The target is a head completion/stabilization protein from an uncultured Desulfobacter sp.

Target sequence: MSFTGFSDQIDSQTVVGNTSFYPEINLSAFQASYRLPGEYREDMLIDRLKLAITWANGELADWQAEKAAEGIMNIGDILPDDLPAWGNPLVLLYLRAVSCKAKAFLLADYATMLRKSDAQSDAMEADETAGRWHRMASDAINQIQGKTNIHAEAL

Starting minibinder: SEEELAEEKLEELLESIEDLLEAVEENGGKKADKFLAQVEAFMKDLFEKGGSTAAAVQKMLDDFAMYKIYMIQQVLKNKAEEEAEEGAQ

Here is the predicted structure of the unmutated complex.
């Protein structure tokens, strides 16, 4: 079933704040775009998104300082010469880094719950899946910093 | 079977794409056509780089999910800006 009632389903009022350089994260957009195992409390989702933002911004601190020295005060103002028709690749990569990292944290939490319920095989699989999402987050950070060729990488 | 799994994931991807297109059309306001063109451009890139195996289609699903966050946030930002402009007039 689709969410054709986008504004009915998406509560646009809940955001996870960020610095002025990076975009805020809309909680409803995060939830609507990912299938998360189990039921997570809203405050837990917000907390894990905050942890992901803290991690991403920390990894990018030197890169951000370089951009600020060039007079750039918002990641969305950094436009490549060959801007894709679908949007801004740096903004997408940042959202990917935060979202993948948050999902990795949530999967690790889920693995802990599965161990408490004696579902140890499922807990091991959740931990391995979390590892893949951590790597996707790190890869997105590296791509933002130019450590890998963006057009040679699958997004 | 592998073929059945790939087909199931492809159906899921097509549903996800349709959901986003409908949401953008309903909520994109004055810029709905622009947002739809952006989604279409992303889809062309996604399918051009995609494959037919279950693993390849799963990667397409993951990549599209990440794009949905990006596009939903663009749509919501525009909706708020248009509402503010209407209130200022």
């Amino acid at each position: 079933m689709s969410f054709t009632g986008f504004s009915d389903q998406i509560d646009s009022q809940t955001v996870v704040g960020n610095t002025s350089f990076y975009p805020e994260i809309n909680l409803s957009a995060f939830q609507a775009s990912y299938r998360l195992p189990g039921e997570y409390r809203e405050d837990m989702l917000i907390d894990r998104l905050k942890l992901a933002i803290t991690w991403a911004n920390g990894e990018l601190a030197d890169w951000q300082a370089e951009k600020a020295a060039e007079g750039i005060m918002n990641i969305g103002d950094i436009l490549p010469d060959d801007l894709p028709a679908w949007g801004n690749p740096l903004v997408l990569l940042y959202l990917r880094a935060v979202s993948c990292k948050a999902k990795a944290f949530l999967l690790a939490d889920y693995a802990t719950m599965l161990r408490k319920s004696d579902a140890q095989s499922d807990a091991m699989e959740a931990d391995e899946t979390a590892g893949r999402w951590h790597r996707m987050a790190s890869d997105a950070i590296n791509q933002i910093q130019g450590k890998t060729n963006i057009h040679a990488e699958a997004l | 079977s592998e073929e059945e799994l790939a087909e199931e994931k492809l159906e899921e991807l097509l549903e996800s794409i349709e959901d986003l297109l409908e949401a953008v059309e309903e909520n994109g306001g004055k810029k709905a056509d622009k947002f739809l063109a952006q989604v279409e451009a992303f889809m062309k890139d996604l399918f051009e780089k995609g494959g037919s195996t279950a693993a390849a289609v799963q990667k397409m699903l993951d990549d599209f999910a990440m794009y949905k966050i990006y596009m939903i946030q663009q749509v919501l930002k525009n909706k708020a800006e248009e509402e503010a402009e209407e209130g200022a007039q």

All structures and outcomes described here are computed predictions rather than laboratory measurements.

The first step makes D19→T and A23→D in the binder's helix 1, and the modelled interface deteriorates sharply. D19 has no steady contact, while A23 rests against target F6. The variant cannot be placed on the target with confidence. A charge beside that aromatic ring is a plausible cause, although the two substitutions are not separated. The starting design remains the baseline.

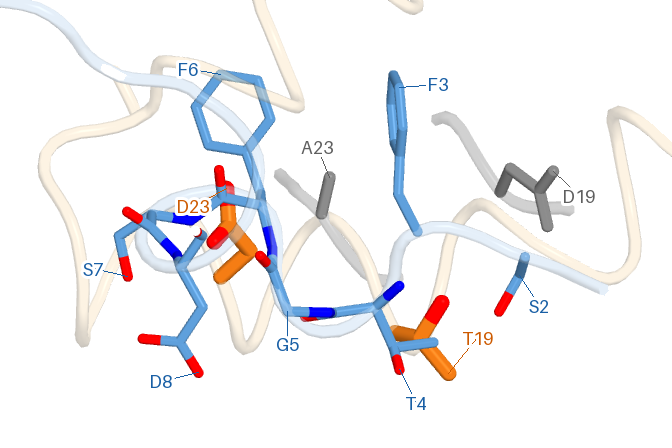
D19→T and A23→D near target F6 and S7, overlaid on the earlier pose, with old side chains gray, new ones orange and target residues blue. Only one of the repeated predictions is pictured each time, with dashes for its possible hydrogen bonds; the text follows the consensus of the predictions, so the two can differ.

E22→Q, also in helix 1, is predicted to be tolerated. The glutamate has no lasting partner, whereas the glutamine lies against target S7, and binder N27 gains contact with target I10. These additions bring no clear benefit, so the baseline stays.

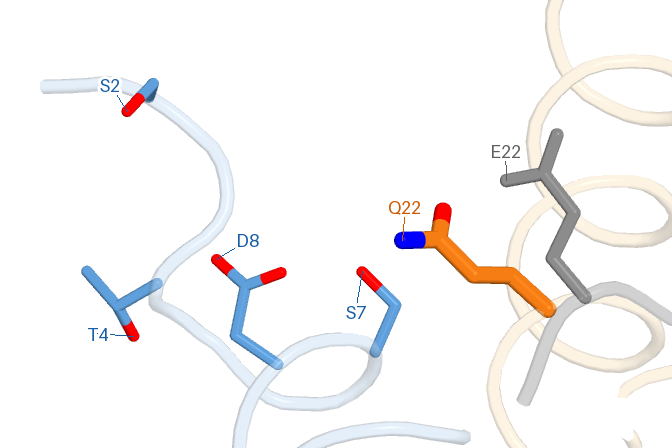
E22→Q with target S2, T4, S7 and D8.

Combining E26→Q in helix 1 with Y70→L in helix 3 is computed to be highly unfavorable. Position 26 goes from no stable contact to grazing target S2 and T4. Y70 sits against target G87, V91, L92 and L95 and hydrogen-bonds to the N88 backbone, but leucine keeps only L92 and L95. Binder Q38 also stops packing against target W86. The loss of tyrosine is the likelier cause, though this step alone cannot establish that.

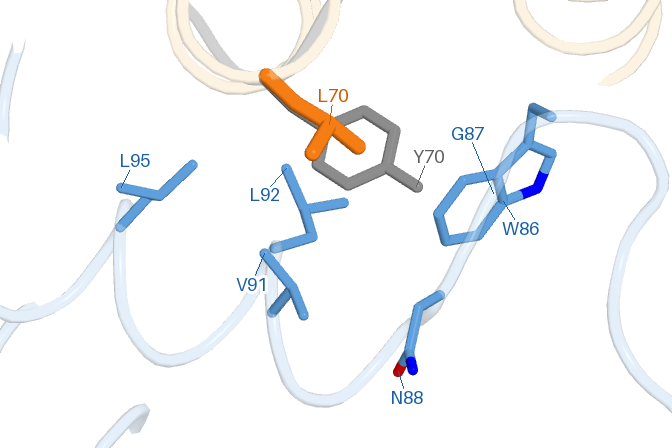
Y70→L among target W86, G87, N88, V91, L92 and L95.

With I72→A in helix 3, the modelled interface deteriorates greatly. Both side chains touch target F6 and A29, but a methyl group presumably fills far less of the space between them, so the same partners need not mean the same fit. Binder D62 also loses contact with target W133.

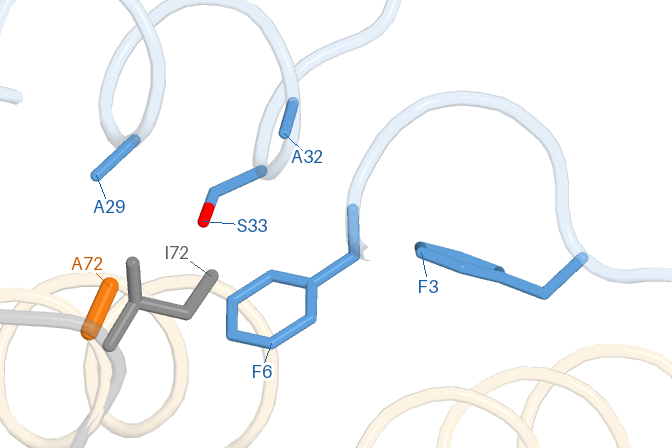
I72→A beside target F6, A29 and S33.

The next step, E22→H with D63→F, is predicted to be severely damaging. E22 has no steady partner, but D63 in helix 3 forms a salt bridge with target R96, which phenylalanine cannot reproduce. No reliable binding pose emerges. The lost charge pair is a reasonable suspect, although the histidine may share the responsibility.

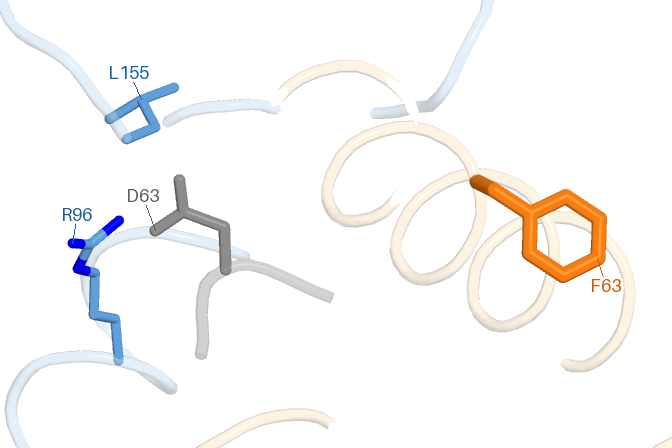
D63→F near target R96 and L155, overlaid on the earlier pose.

When A23→F is paired with G87→A near the binder's C terminus, the modelled interface improves. Where alanine reaches only target F6, the phenylalanine ring covers F6, S7 and I10, and binder A65 gains contact with target Y34. Binder position 87 has no steady contact before or after. Better burial of a largely nonpolar patch probably explains the gain, though alanine could also steady helix 3. Both substitutions enter the new baseline.

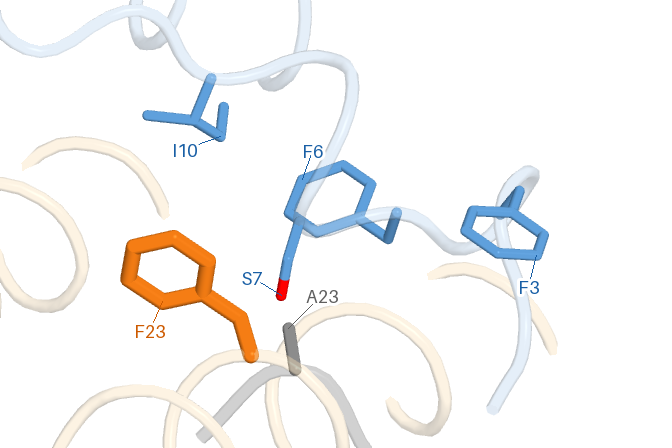
A23→F with target F3, F6, S7 and I10.

L14→E in helix 1 is computed to be neutral. Neither side chain engages the target, which probably explains why even a new charge makes little difference. The baseline keeps its leucine.

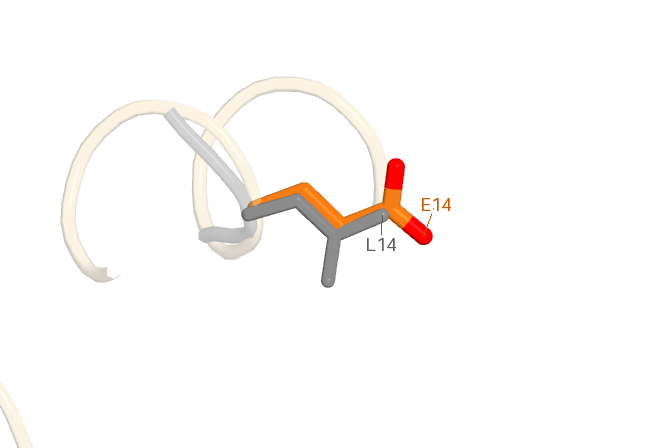
L14→E, with no target residue near enough to draw.

Together, E22→A and K68→R are predicted to be tolerated. Position 22 only brushes the target either way. In helix 3, arginine preserves the lysine's contacts with target F6 and S33 and adds a hydrogen bond to the A32 backbone, while binder I69 loses its backbone hydrogen bond to S33. Gains and losses appear to balance, and neither substitution is kept.

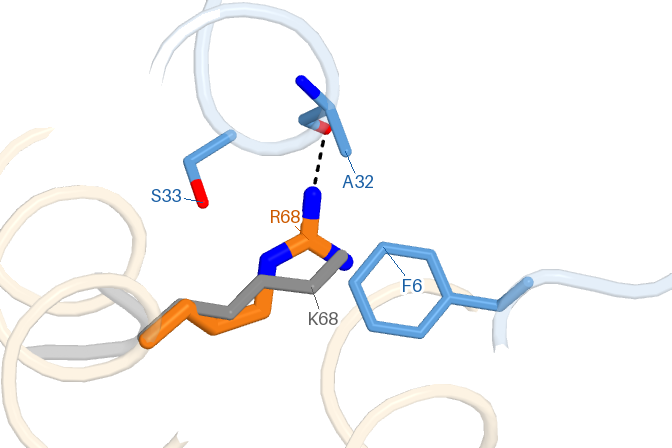
K68→R beside target F6, A32 and S33.

Y67→F, in helix 3, is predicted to be advantageous. The tyrosine lies against target W86 and hydrogen-bonds to its backbone. Phenylalanine gives up that bond but touches both W86 and L92, and binder Q38 now bonds to the W86 backbone. Binder D62 also trades contact with target W133 for a salt bridge to R132. A purely nonpolar ring seems to suit this spot, with Q38 meeting the backbone's polar need. F67 joins F23 and A87 in the baseline.

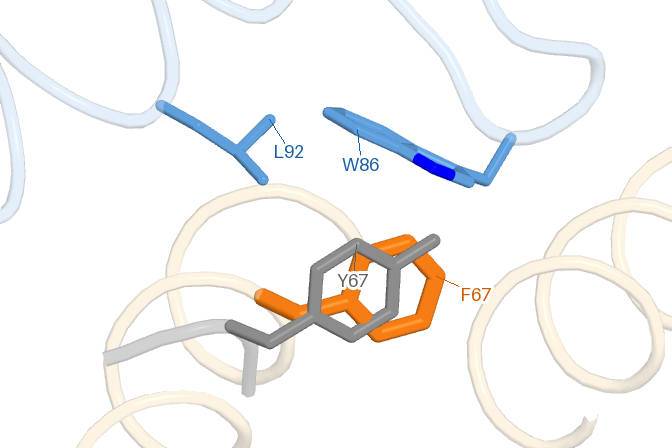
Y67→F against target W86 and L92.

Introducing F23→H and A65→V makes the modelled interface deteriorate markedly. Histidine holds none of the ring's contacts with target F6, S7 and I10, and binder E12 loses its salt bridge to target R35. In helix 3, valine keeps the alanine's contact with target Y34 and adds S33. The more polar ring may loosen helix 1, but crowding by valine cannot be excluded.

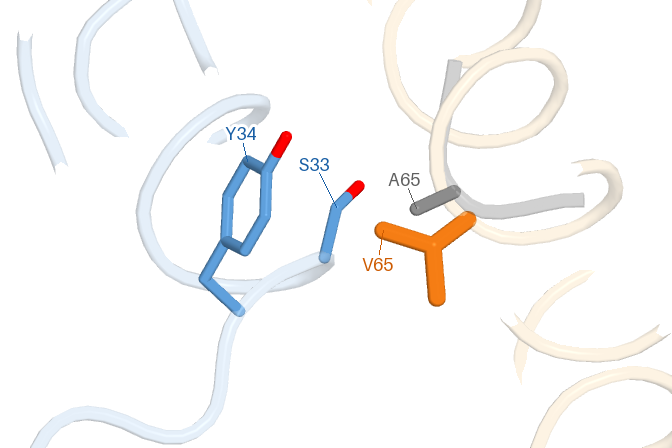
A65→V beside target S33 and Y34.

K68→L is computed to be strongly unfavorable. In this baseline the lysine lies along target F6 and S33 and hydrogen-bonds to the A32 backbone. Leucine makes no steady contact, the binder shifts, and its E26 and N27 lose their hydrogen bonds to target S7. Since arginine is tolerated, the position appears to need a long side chain ending in a hydrogen-bond donor.

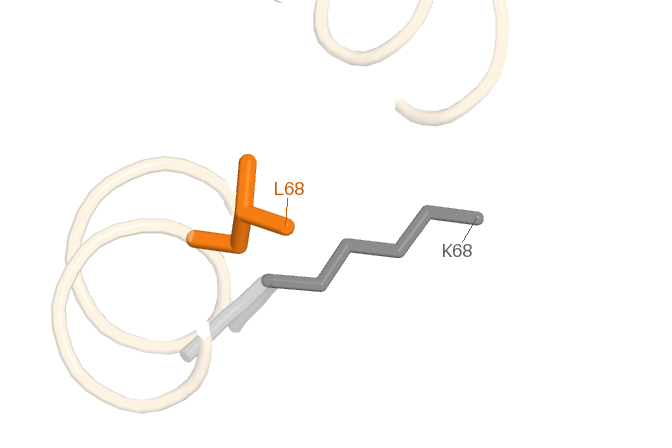
K68→L, with the old binder overlaid on the new pose and no target residue near enough to draw.

Y70→L, this time alone, is predicted to be very damaging. Leucine touches target W86, V91, L92 and L95, but loses G87 and the hydrogen bond to the N88 backbone. Binder M66 also loses its backbone bond to target Y34. This substitution is thus sufficient for a large loss, probably because tyrosine both fills the nonpolar site and reaches the loop with its hydroxyl.

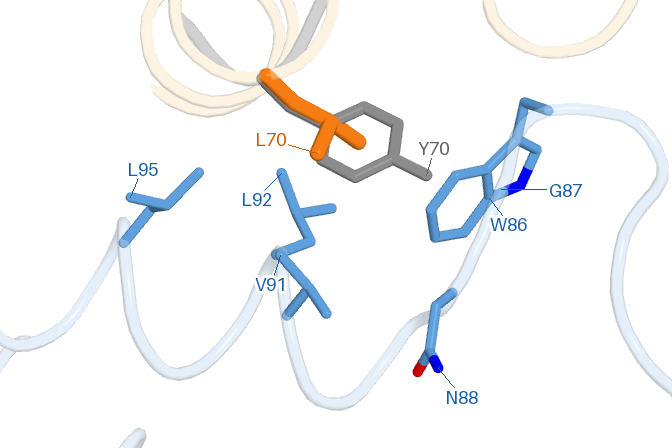
Y70→L with target W86, G87, N88, V91, L92 and L95.

The modelled interface deteriorates steeply with F23→Q and M66→L. Glutamine, like histidine, fails to hold target F6, S7 and I10, and the neighboring hydrogen bonds to S7 disappear. In helix 3, leucine retains the methionine's contacts with target L92 and R96 and adds L95, but the backbone bond to Y34 goes, as does the salt bridge from binder D62 to target R132. Every polar replacement at position 23 has accompanied a large loss, though always alongside another substitution.

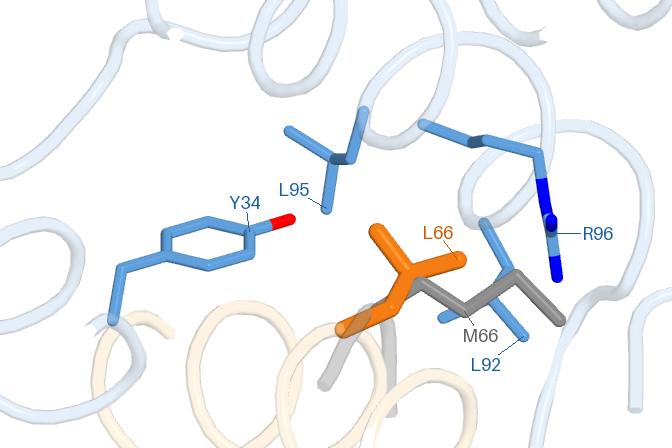
M66→L among target Y34, L92, L95 and R96.

F42→P in helix 2, together with I69→L in helix 3, is computed to be roughly neutral. Proline keeps the contact with target W86 and adds A85, while binder Q38 lets go of W86 and binder L46 and D63 move against it. Leucine at 69 retains target A29, L95 and the backbone bond to S33, but loses F30. Repacking around W86 may compensate, which is notable because proline usually disturbs helices. The baseline is unchanged.

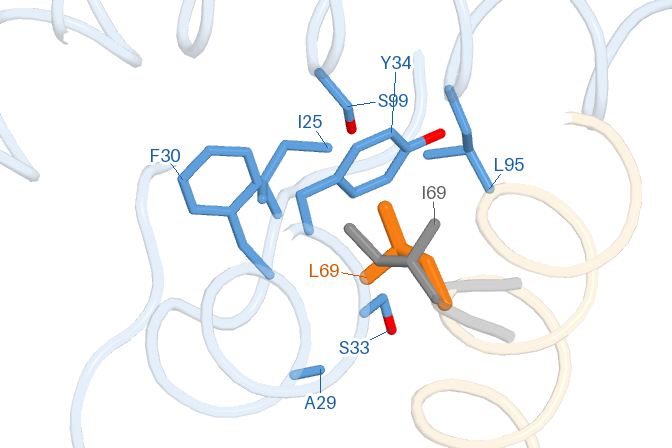
I69→L near target A29, F30, S33, Y34 and L95.

Q58→V in helix 3 is computed to be unfavorable. The glutamine only skims target R132, and valine has no stable contact. Nearby, binder D62 exchanges its R132 salt bridge and M136 contact for packing against target W133. The cost may therefore be indirect, arising from how this stretch of helix sits.

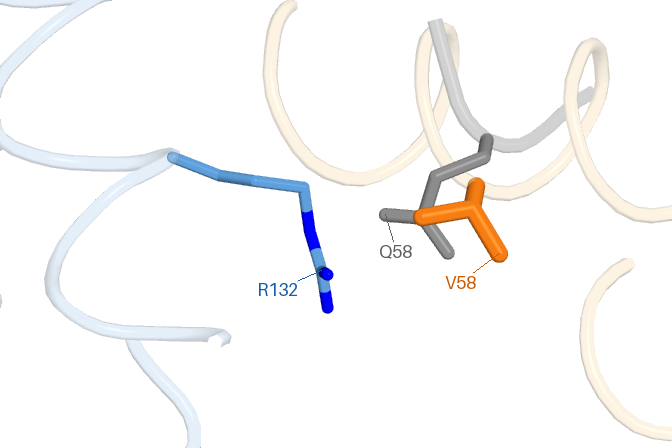
Q58→V near target R132.

Pairing D19→S with D62→L is predicted to be heavily damaging. D19 now rests against target F6, a contact serine does not maintain. Leucine at 62 touches target W133 and M136, but the salt bridge to R132 and the backbone bond to R96 are gone. Nonpolar packing seems a poor trade for those interactions, although the serine may also contribute.

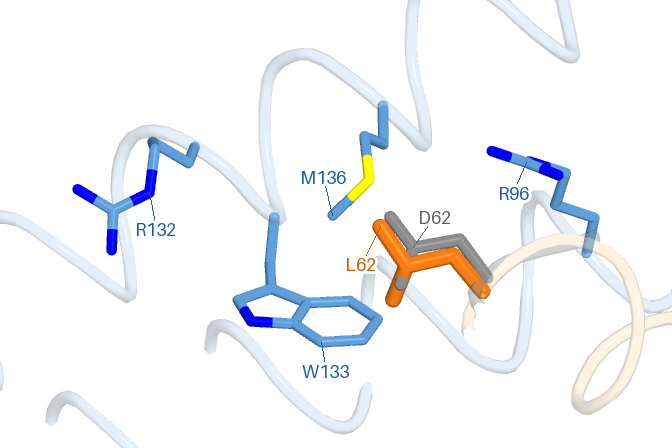
D62→L with target R96, R132, W133 and M136.

The best design carries A23→F, Y67→F and G87→A. Its modelled interface is confidently placed and greatly improved over the start.

Final sequence: SEEELAEEKLEELLESIEDLLEFVEENGGKKADKFLAQVEAFMKDLFEKGGSTAAAVQKMLDDFAMFKIYMIQQVLKNKAEEEAEEAAQ

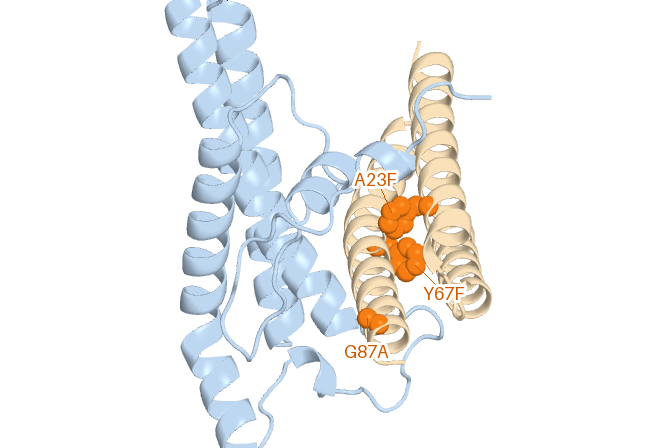
The final complex, with the target pale blue, the binder pale orange and side chains that differ from the start as orange spheres.

The predictions favor a binder whose helix 3 carries most of the interface. They favor phenylalanine at 67 against target W86 and L92, tyrosine at 70 to span V91, L92, L95 and the N88 backbone, and a bulky nonpolar side chain at 72 over F6 and A29. Position 68 suits lysine or arginine reaching the target's A32 backbone, and 69 appears to accept isoleucine or leucine. In helix 1, a large nonpolar ring at 23 is favored over target F6, S7 and I10, while Q38 in helix 2 bonds to the W86 backbone. Acidic residues at binder 12, 62 and 63 complement target R35, R132 and R96, although none of them is tested alone.

Binder position 14 accepts a charge, and 22 appears to accept glutamine or alanine. The predictions argue against shrinking I72, placing leucine at 68 or 70, and placing valine at 58. Less certainly, since the evidence comes from paired substitutions, they disfavor polar side chains at 23 and nonpolar replacements for the aspartates that face the target's arginines.